The starting design was a 122-residue nanobody that rested its CDR2 and CDR3 loops against a largely helical patch of a bacterial chondroitin polymerase. Every structure and binding effect described here was computed, not measured.

Target sequence: MSIDVSVVIPMYNSEDTIVRALQSVVQQTYQGNVEIIVVNDGSQDNSENEVIAFKQAYPQVDLKLISQPNGGVSKARNTGLRNASGMVIALLDSDDEWLANKLEWQLPYLRSDIDFVTCLRNNDRIGFPYKLIDDKFASVTLRKLMIKVVGQTSTAVFKRSILERIGLFDENQKYSEDANYWMKASRVANMVILNKKLVITGGGKPSVGFSGLSSNIAGMEQGVQKNIKEMYTLRYINIFEYFFFRMFSRLKYVVRKLKYK

Starting nanobody, numbered sequentially along the chain: EVQLVESGGGLVQPGRSLTLSCAASGFTFSTSVMGWYRQAPGKQRELVALIAEEGTYYADSVKGRFTISRDNAKNSIYLQMNSLRPEDTALYYCAKISPALRILSASGVEYWGQGTQVTVSS

A model of the two together, with the target as the first chain:
């Protein structure tokens, strides 16, 4: 039996990048049944028309375009997840790109014991607190995620059944929303990160966002603190761990803020 | 060396038809994505029609009137233009399109032809 994969792509003002993202799915060496779900979150540029043109140029591609009023990336991703029919979910942001062998490498790991597979992007390396098994992959657990988040969103491939166990993305969270979902998934799923580069984000170059850099740092810290509080509220960490991780994150935030000053 | 040579442009009256041809060389033609772009005076180049291995795309302004086709034996694409209007007046370019870039803008084009003028005037 082949594995059916749903690729969920939230899109907002991505006219320059959406075709590259779509082509990276089409060019996968994996030969199974793949559906692509693009959720247009109220784009005001030519994004929607680029997807329509792509669908017409490549009519053999199973591509669904869903348009909605602008509601943010988590809301758009959740619309895609609600419409996914595949046994496996793969996430791809509209400005990112998969290497051709990504699905071929990741899908075999989704056997009965591994439920959630990520990988490396760009020039990232696996380090503390993660420990490689046979130089191939590392286990991803809640407490390791709370020390250092791994698994950029476009790397994630997981069994759709995880949605039944932990639900959808938090639509009210603007920053660190992927880490929120990963932390919840780590409590119910065997998560791993492969020691293999299979994704290019930001065109392969470091994205030094000129606008909102200090706002992004503060927003990220707010998201991290919200995640820590939620893990405590859910009883996934105790009160001592709660205060430790809050302080740990606060110290990292202060250091980061001084470094970019 | 990649070469794209357009032909078939000219002056025609509104309502009439014209066929453009583009002969291609220097690359694997049968799997390539090819297209016709046009540039009216004072405007940016815009995609008119595109043909890939399995599909075609038409700009809304020409849909139903223009037909793109390909002949792999002759390494050529064609643009059949019916029911021509004065607003179709433009310099028409044959193009080899990179499938990894934007489809609708000229920035996705790897190679351009020299262009052939189409003028629709009474």
């Amino acid at each position: 039996m082949s594995i059916d994969v749903s690729v969920v792509i939230p899109m907002y003002n991505s006219e320059d990048t959406i075709v590259r993202a779509l082509q990276s799915v089409v060019q996968q060496t994996y030969q199974g049944n793949v559906e692509i779900i693009v959720v247009n979150d109220g784009s005001q540029d030519n994004s929607e028309n680029e997807v329509i043109a792509f669908k017409q140029a490549y009519p053999q591609v199973d591509l669904k375009l869903i348009s909605q009023p602008n509601g943010g990336v988590s809301k758009a991703r959740n619309t895609g997840l609600r419409n996914a029919s595949g046994m496996v979910i793969a996430l791809l942001d509209s400005d990112d790109e998969w290497l051709a062998n990504k699905l071929e490498w990741q899908l075999p790991y989704l056997r009965s014991d591994i439920d959630f597979v990520t990988c490396l992007r760009n020039n990232d390396r696996i380090g503390f607190p993660y420990k490689l098994i046979d130089d191939k992959f590392a286990s991803v657990t809640l407490r390791k995620l709370m020390i250092k988040v791994v698994g950029q969103t476009s790397t994630a491939v997981f069994k759709r059944s995880i949605l039944e166990r932990i639900g959808l993305f938090d639509e009210n969270q603007k920053y660190s929303e992927d880490a929120n979902y990963w932390m919840k998934a780590s409590r119910v799923a065997n998560m791993v990160i492969l020691n293999k580069k299979l994704v290019i984000t930001g065109g392969g170059k470091p994205s030094v966002g000129f606008s909102g850099l200090s706002s992004n740092i503060a927003g990220m810290e707010q998201g991290v603190q919200k995640n820590i509080k939620e893990m405590y509220t859910l009883r996934y960490i105790n009160i001592f761990e709660y205060f430790f991780f809050r302080m740990f994150s606060r110290l990292k935030y202060v250091v980061r803020k001084l470094k970019y000053k | 060396e990649v070469q794209l040579v357009e032909s078939g442009g000219g002056l025609v009256q509104p309502g009439r038809s014209l066929t453009l041809s583009c002969a291609a060389s220097g690359f694997t033609f049968s799997t390539s994505v090819m297209g016709w772009y046009r540039q009216a005076p004072g405007k940016q180049r815009e995609l008119v029609a595109l043909i890939a291995e399995e599909g075609t795309y038409y700009a809304d302004s020409v849909k139903g009137r223009f037909t793109i086709s390909r002949d792999n034996a002759k390494n050529s694409i064609y643009l059949q233009m019916n029911s021509l209007r004065p607003e179709d007046t433009a310099l028409y370019y044959c193009a080899k399109i990179s499938p990894a870039l934007r489809i609708l803008s000229a920035s996705g084009v790897e190679y351009w032809g020299q262009g052939t003028q189409v003028t629709v005037s009474s």

In the binder's CDR2, Ala52 lay against target Tyr58, Glu54 hydrogen-bonded to target Gln60, Gly55 made a backbone-to-backbone hydrogen bond with target Ala57, and Tyr57 covered target Ala53 and Gln56. In CDR3, the Pro99 backbone bonded to target Gln23, Arg102 met an acidic cluster, and Ile103 and Leu104 lay on the helices, their backbones hydrogen-bonded to target Glu50.

The first variant, I103L in CDR3, ranked better than the start and was carried forward. Like isoleucine, leucine nestled against target Val19, Ala53 and Phe54 and kept the backbone bond to Glu50. Branching farther from the backbone may have suited this hydrophobic patch, but the unchanged contacts did not explain the gain.

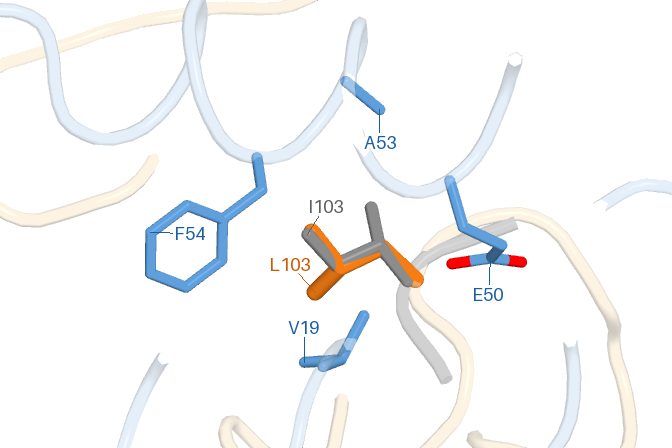
I103L beside target Val19, Glu50, Ala53 and Phe54, with the old side chain gray, the new one orange and target residues blue. Only one of the repeated predictions is pictured each time, with dashes for its possible hydrogen bonds; the description keeps to bonds found in a majority of the models.

Y57H in CDR2 brought a large predicted loss against the best design so far. Tyrosine had lain across target Ala53 and Gln56, whereas the variant could not be placed reliably. The smaller, more polar histidine ring probably covered that helix surface less well.

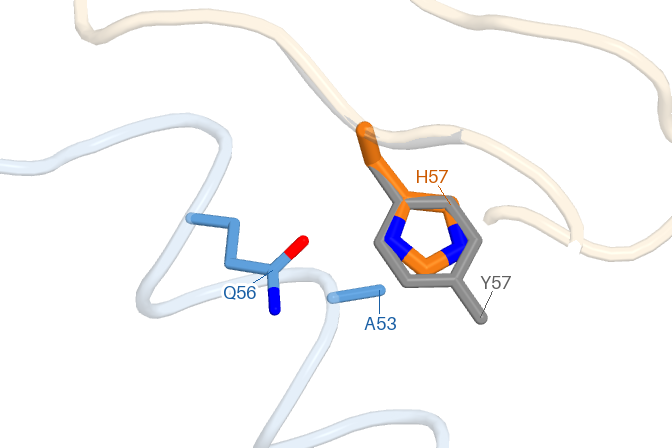
Y57H overlaid on the earlier pose, with target Ala53 and Gln56.

Pairing L50E in CDR2 with L101F in CDR3 was strongly disfavored by the calculation. The leucines had only grazed target Ala57 and Val19, respectively, yet no dependable binding arrangement emerged without them. Either the new charge or the bulky ring could have been responsible.

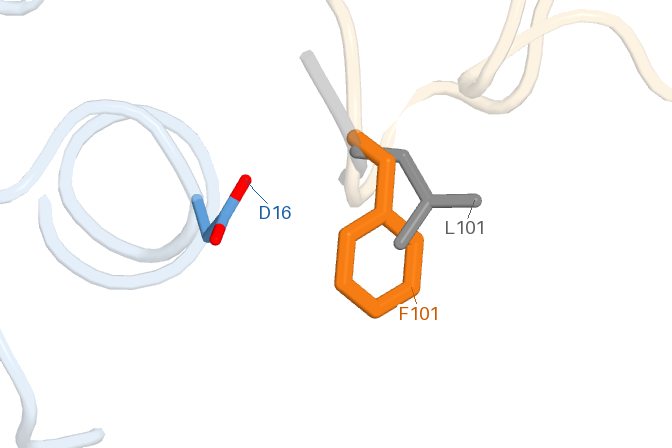
L101F overlaid on the earlier pose, with target Asp16.

With P99V and S105D in CDR3, the nanobody was far less likely to bind, by the model. Its Pro99 had bonded to target Gln23 and its Ser105 had brushed target Glu50, but the variant's placement was uncertain. Losing proline may have loosened the loop, or aspartate may have been repelled by the acidic surface.

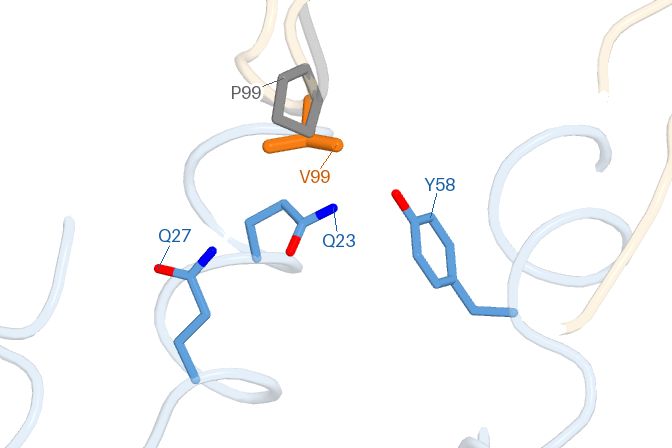
P99V overlaid on the earlier pose, with target Gln23, Gln27 and Tyr58.

L101V with R102K left the ranking essentially unchanged and was not kept. The binder's Arg102 had formed salt bridges with target Glu15, Asp16 and Glu50, of which lysine here engaged only Asp16. Valine, like leucine, skimmed target Val19, and it also brushed Asp16. The full set of arginine salt bridges thus appeared dispensable.

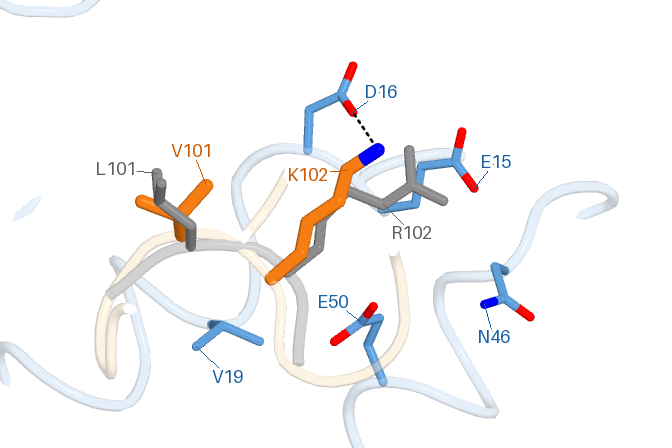
R102K and L101V with target Glu15, Asp16, Val19, Asn46 and Glu50.

The variant carrying P99M and R102N ranked far worse. It had no well-defined position on the target, where proline had bonded to Gln23 and arginine had paired with the acidic cluster. Neutral asparagine cannot form salt bridges, and methionine lacks proline's backbone restraint, so both substitutions may have contributed.

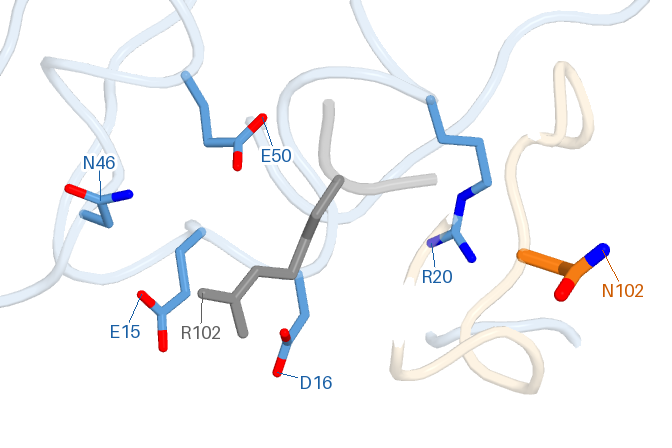
R102N overlaid on the earlier pose, with target Glu15, Asp16, Arg20, Asn46 and Glu50.

P99F alone was expected to give a much weaker binder. Phenylalanine leaned on target Gln23 and Tyr58, but the backbone hydrogen bond to Gln23 disappeared. Proline probably held the loop in a shape that mattered more than added aromatic contact, which would also fit the variants containing valine or methionine here.

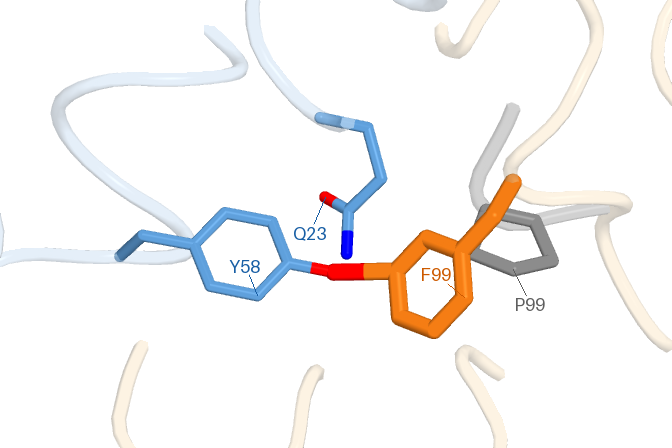
P99F with target Gln23 and Tyr58.

R102K on its own produced a predicted gain and joined I103L in the best design so far. Lysine stayed in contact with target Glu15, Asp16 and Glu50, although it formed salt bridges only with Glu15 and Asp16. Its compact charged tip may have fitted the cluster more comfortably. Comparison with the earlier pair suggested that L101V had offset this benefit.

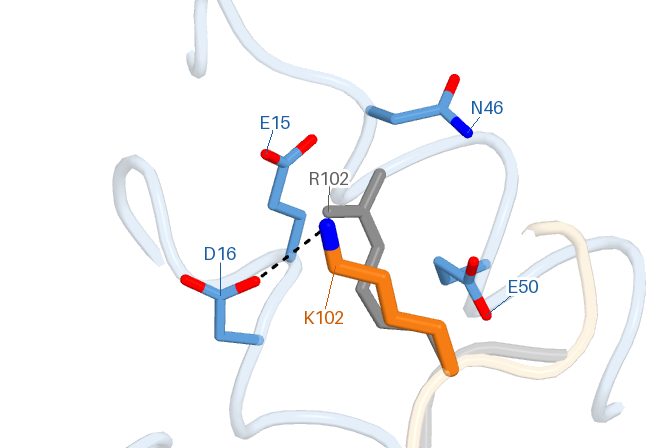
R102K with target Glu15, Asp16, Asn46 and Glu50.

A large predicted loss followed E54R in CDR2 combined with L103I in CDR3. The contacts offered little explanation: arginine lay against target Gln60 as glutamate had, and isoleucine kept leucine's partners. Restoring isoleucine probably surrendered the earlier gain, while the charge reversal may have added a cost of its own.

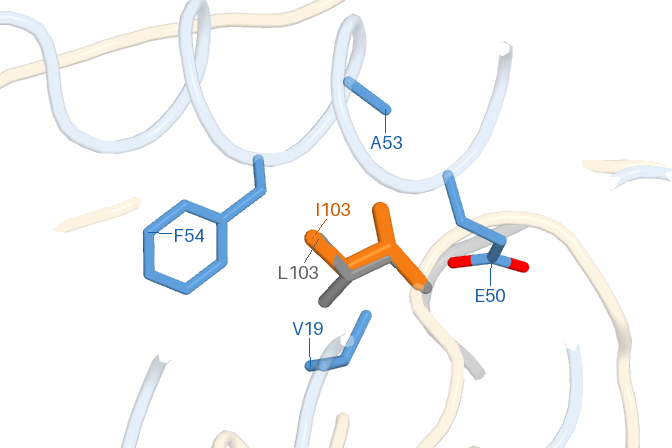
L103I with target Val19, Glu50, Ala53 and Phe54.

The calculation strongly disfavored L104R. Leucine had fitted against target Asn49, Glu50 and Ala53, with its backbone bonded to Glu50, and the arginine variant yielded no convincing complex. Despite the nearby acid, this site seemed to need a nonpolar side chain more than a long, positive one.

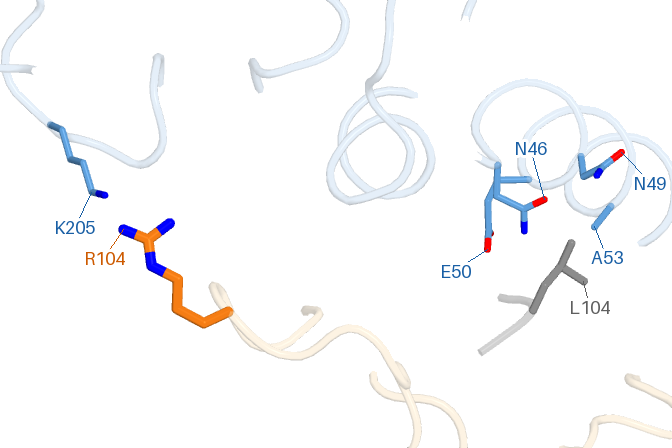
L104R overlaid on the earlier pose, with target Asn46, Asn49, Glu50, Ala53 and Lys205.

Y57G ranked far below the best design so far. It removed the ring that had covered target Ala53 and Gln56, and the binding geometry became uncertain. Glycine offers no side chain for packing and may also have made CDR2 more flexible.

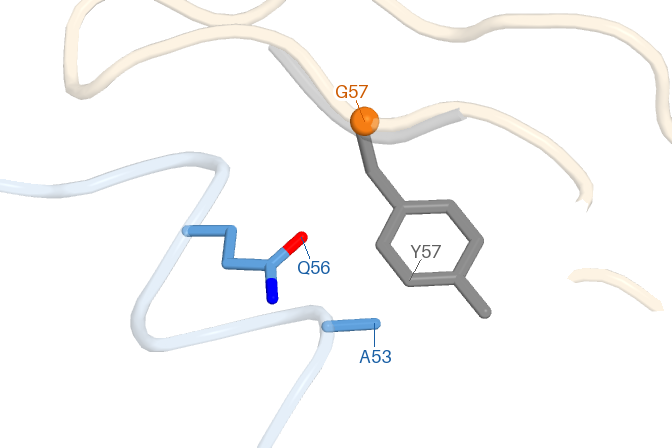
Y57G overlaid on the earlier pose, with target Ala53 and Gln56.

Y57F made no appreciable difference to predicted binding, and tyrosine was retained. Phenylalanine covered the same target residues, Ala53 and Gln56. Together with the histidine and glycine results, this implied that the large hydrophobic ring did the work and the hydroxyl added little.

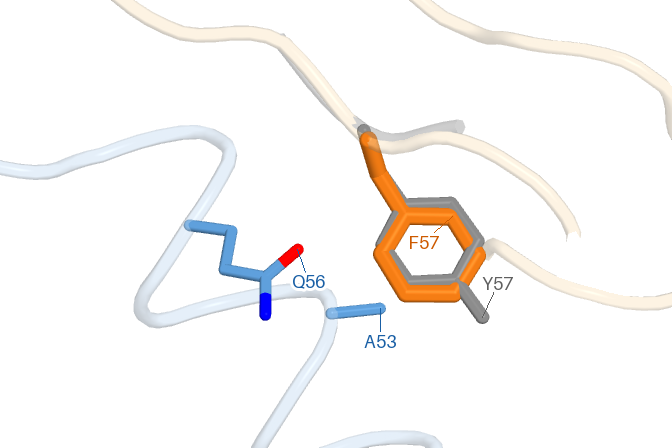
Y57F with target Ala53 and Gln56.

G55S in CDR2 made binding much less likely, by the model. Glycine's backbone had bonded to that of target Ala57, but with serine no reliable placement was found. So close an approach may leave no room for a side chain, or may require backbone angles that glycine adopts most easily.

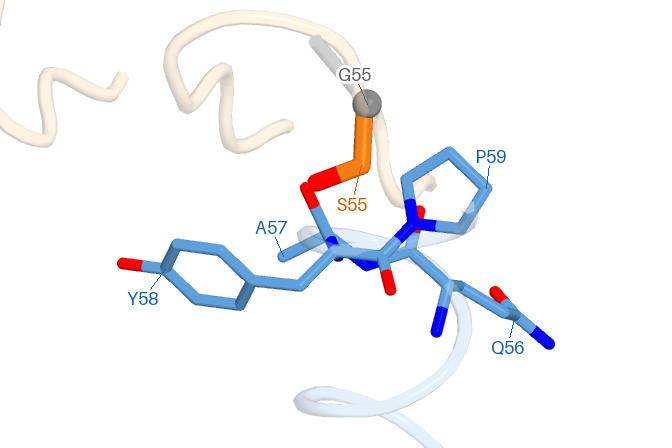
G55S overlaid on the earlier pose, with target Gln56, Ala57, Tyr58 and Pro59.

The variant combining Y57L and L103R was expected to be a far weaker binder. Its orientation was unresolved, but it had lost the ring over target Ala53 and Gln56 and carried a charge where leucine had met target Val19, Ala53 and Phe54. Burying that charge would plausibly be costly, though neither substitution was tested alone.

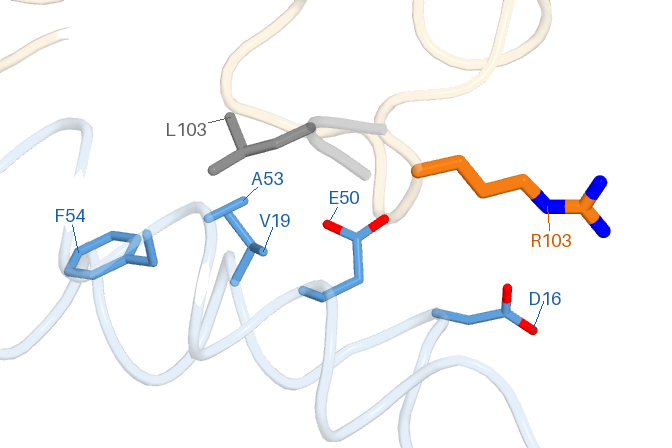
L103R overlaid on the earlier pose, with target Asp16, Val19, Glu50, Ala53 and Phe54.

S105R in CDR3 gave a steep predicted loss. Serine had made only glancing contact with target Glu50, which hardly explained why the variant lacked a dependable fit. Since the aspartate-containing variant had also fared poorly, small size may have mattered more here than charge.

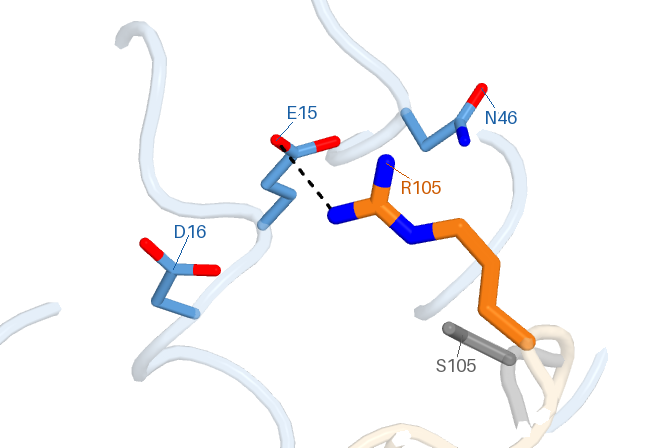
S105R with target Glu15, Asp16 and Asn46.

S98N together with L101G, both in CDR3, was favored by the calculation and carried forward. Neither serine nor asparagine at binder position 98 touched the target steadily, and glycine, like leucine, merely grazed target Val19. Between them, however, binder Ala100 gained a hydrogen bond from its backbone to that of target Arg20. The pair may have let the loop settle differently, but neither substitution could be credited separately.

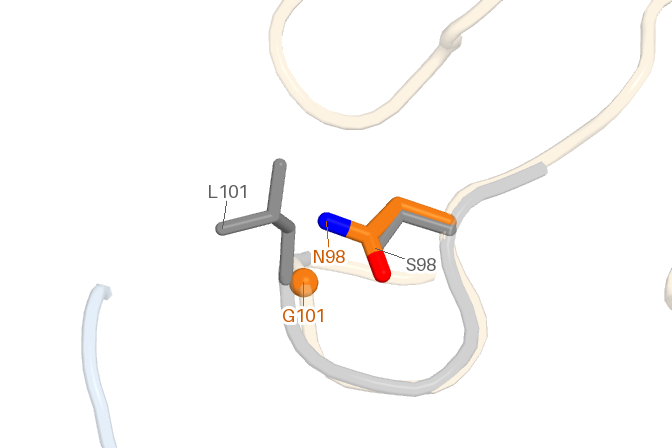
Close-up of the binder substitutions L101G and S98N.

The best design overall carried S98N, L101G, R102K and I103L. It ranked far better than the start, and its interface was predicted with confidence.

Final sequence: EVQLVESGGGLVQPGRSLTLSCAASGFTFSTSVMGWYRQAPGKQRELVALIAEEGTYYADSVKGRFTISRDNAKNSIYLQMNSLRPEDTALYYCAKINPAGKLLSASGVEYWGQGTQVTVSS

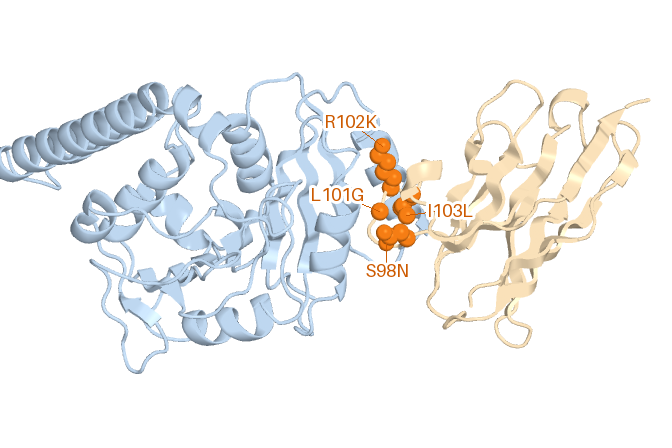
The final complex, with the target pale blue, the binder pale orange and side chains that differ from the start as orange spheres.

Against this target, the predictions favored hydrophobic packing supported by backbone hydrogen bonds and a well-placed positive charge. In the binder's CDR3, that meant Leu103 against target Val19, Ala53 and Phe54, Leu104 beside it, both backbones bonded to target Glu50, and Lys102 paired with target Glu15 and Asp16. Pro99 and the Asn98–Gly101 combination appeared to shape the loop for backbone bonds to target Gln23 and Arg20. In CDR2, the preference was for tyrosine or phenylalanine at 57 and glycine at 55, with Ala52 and Glu54 retained against target Tyr58 and Gln60.

The calculation disfavored replacing the binder's Pro99 or Gly55, shrinking or removing its ring at 57, and placing arginine at 104 or 105. Removing the charge at 102 or adding one at 103 also looked unfavorable, though only in paired substitutions. Acidic as the site was, the predictions supported a positive side chain specifically at binder position 102, with nonpolar or small residues around it.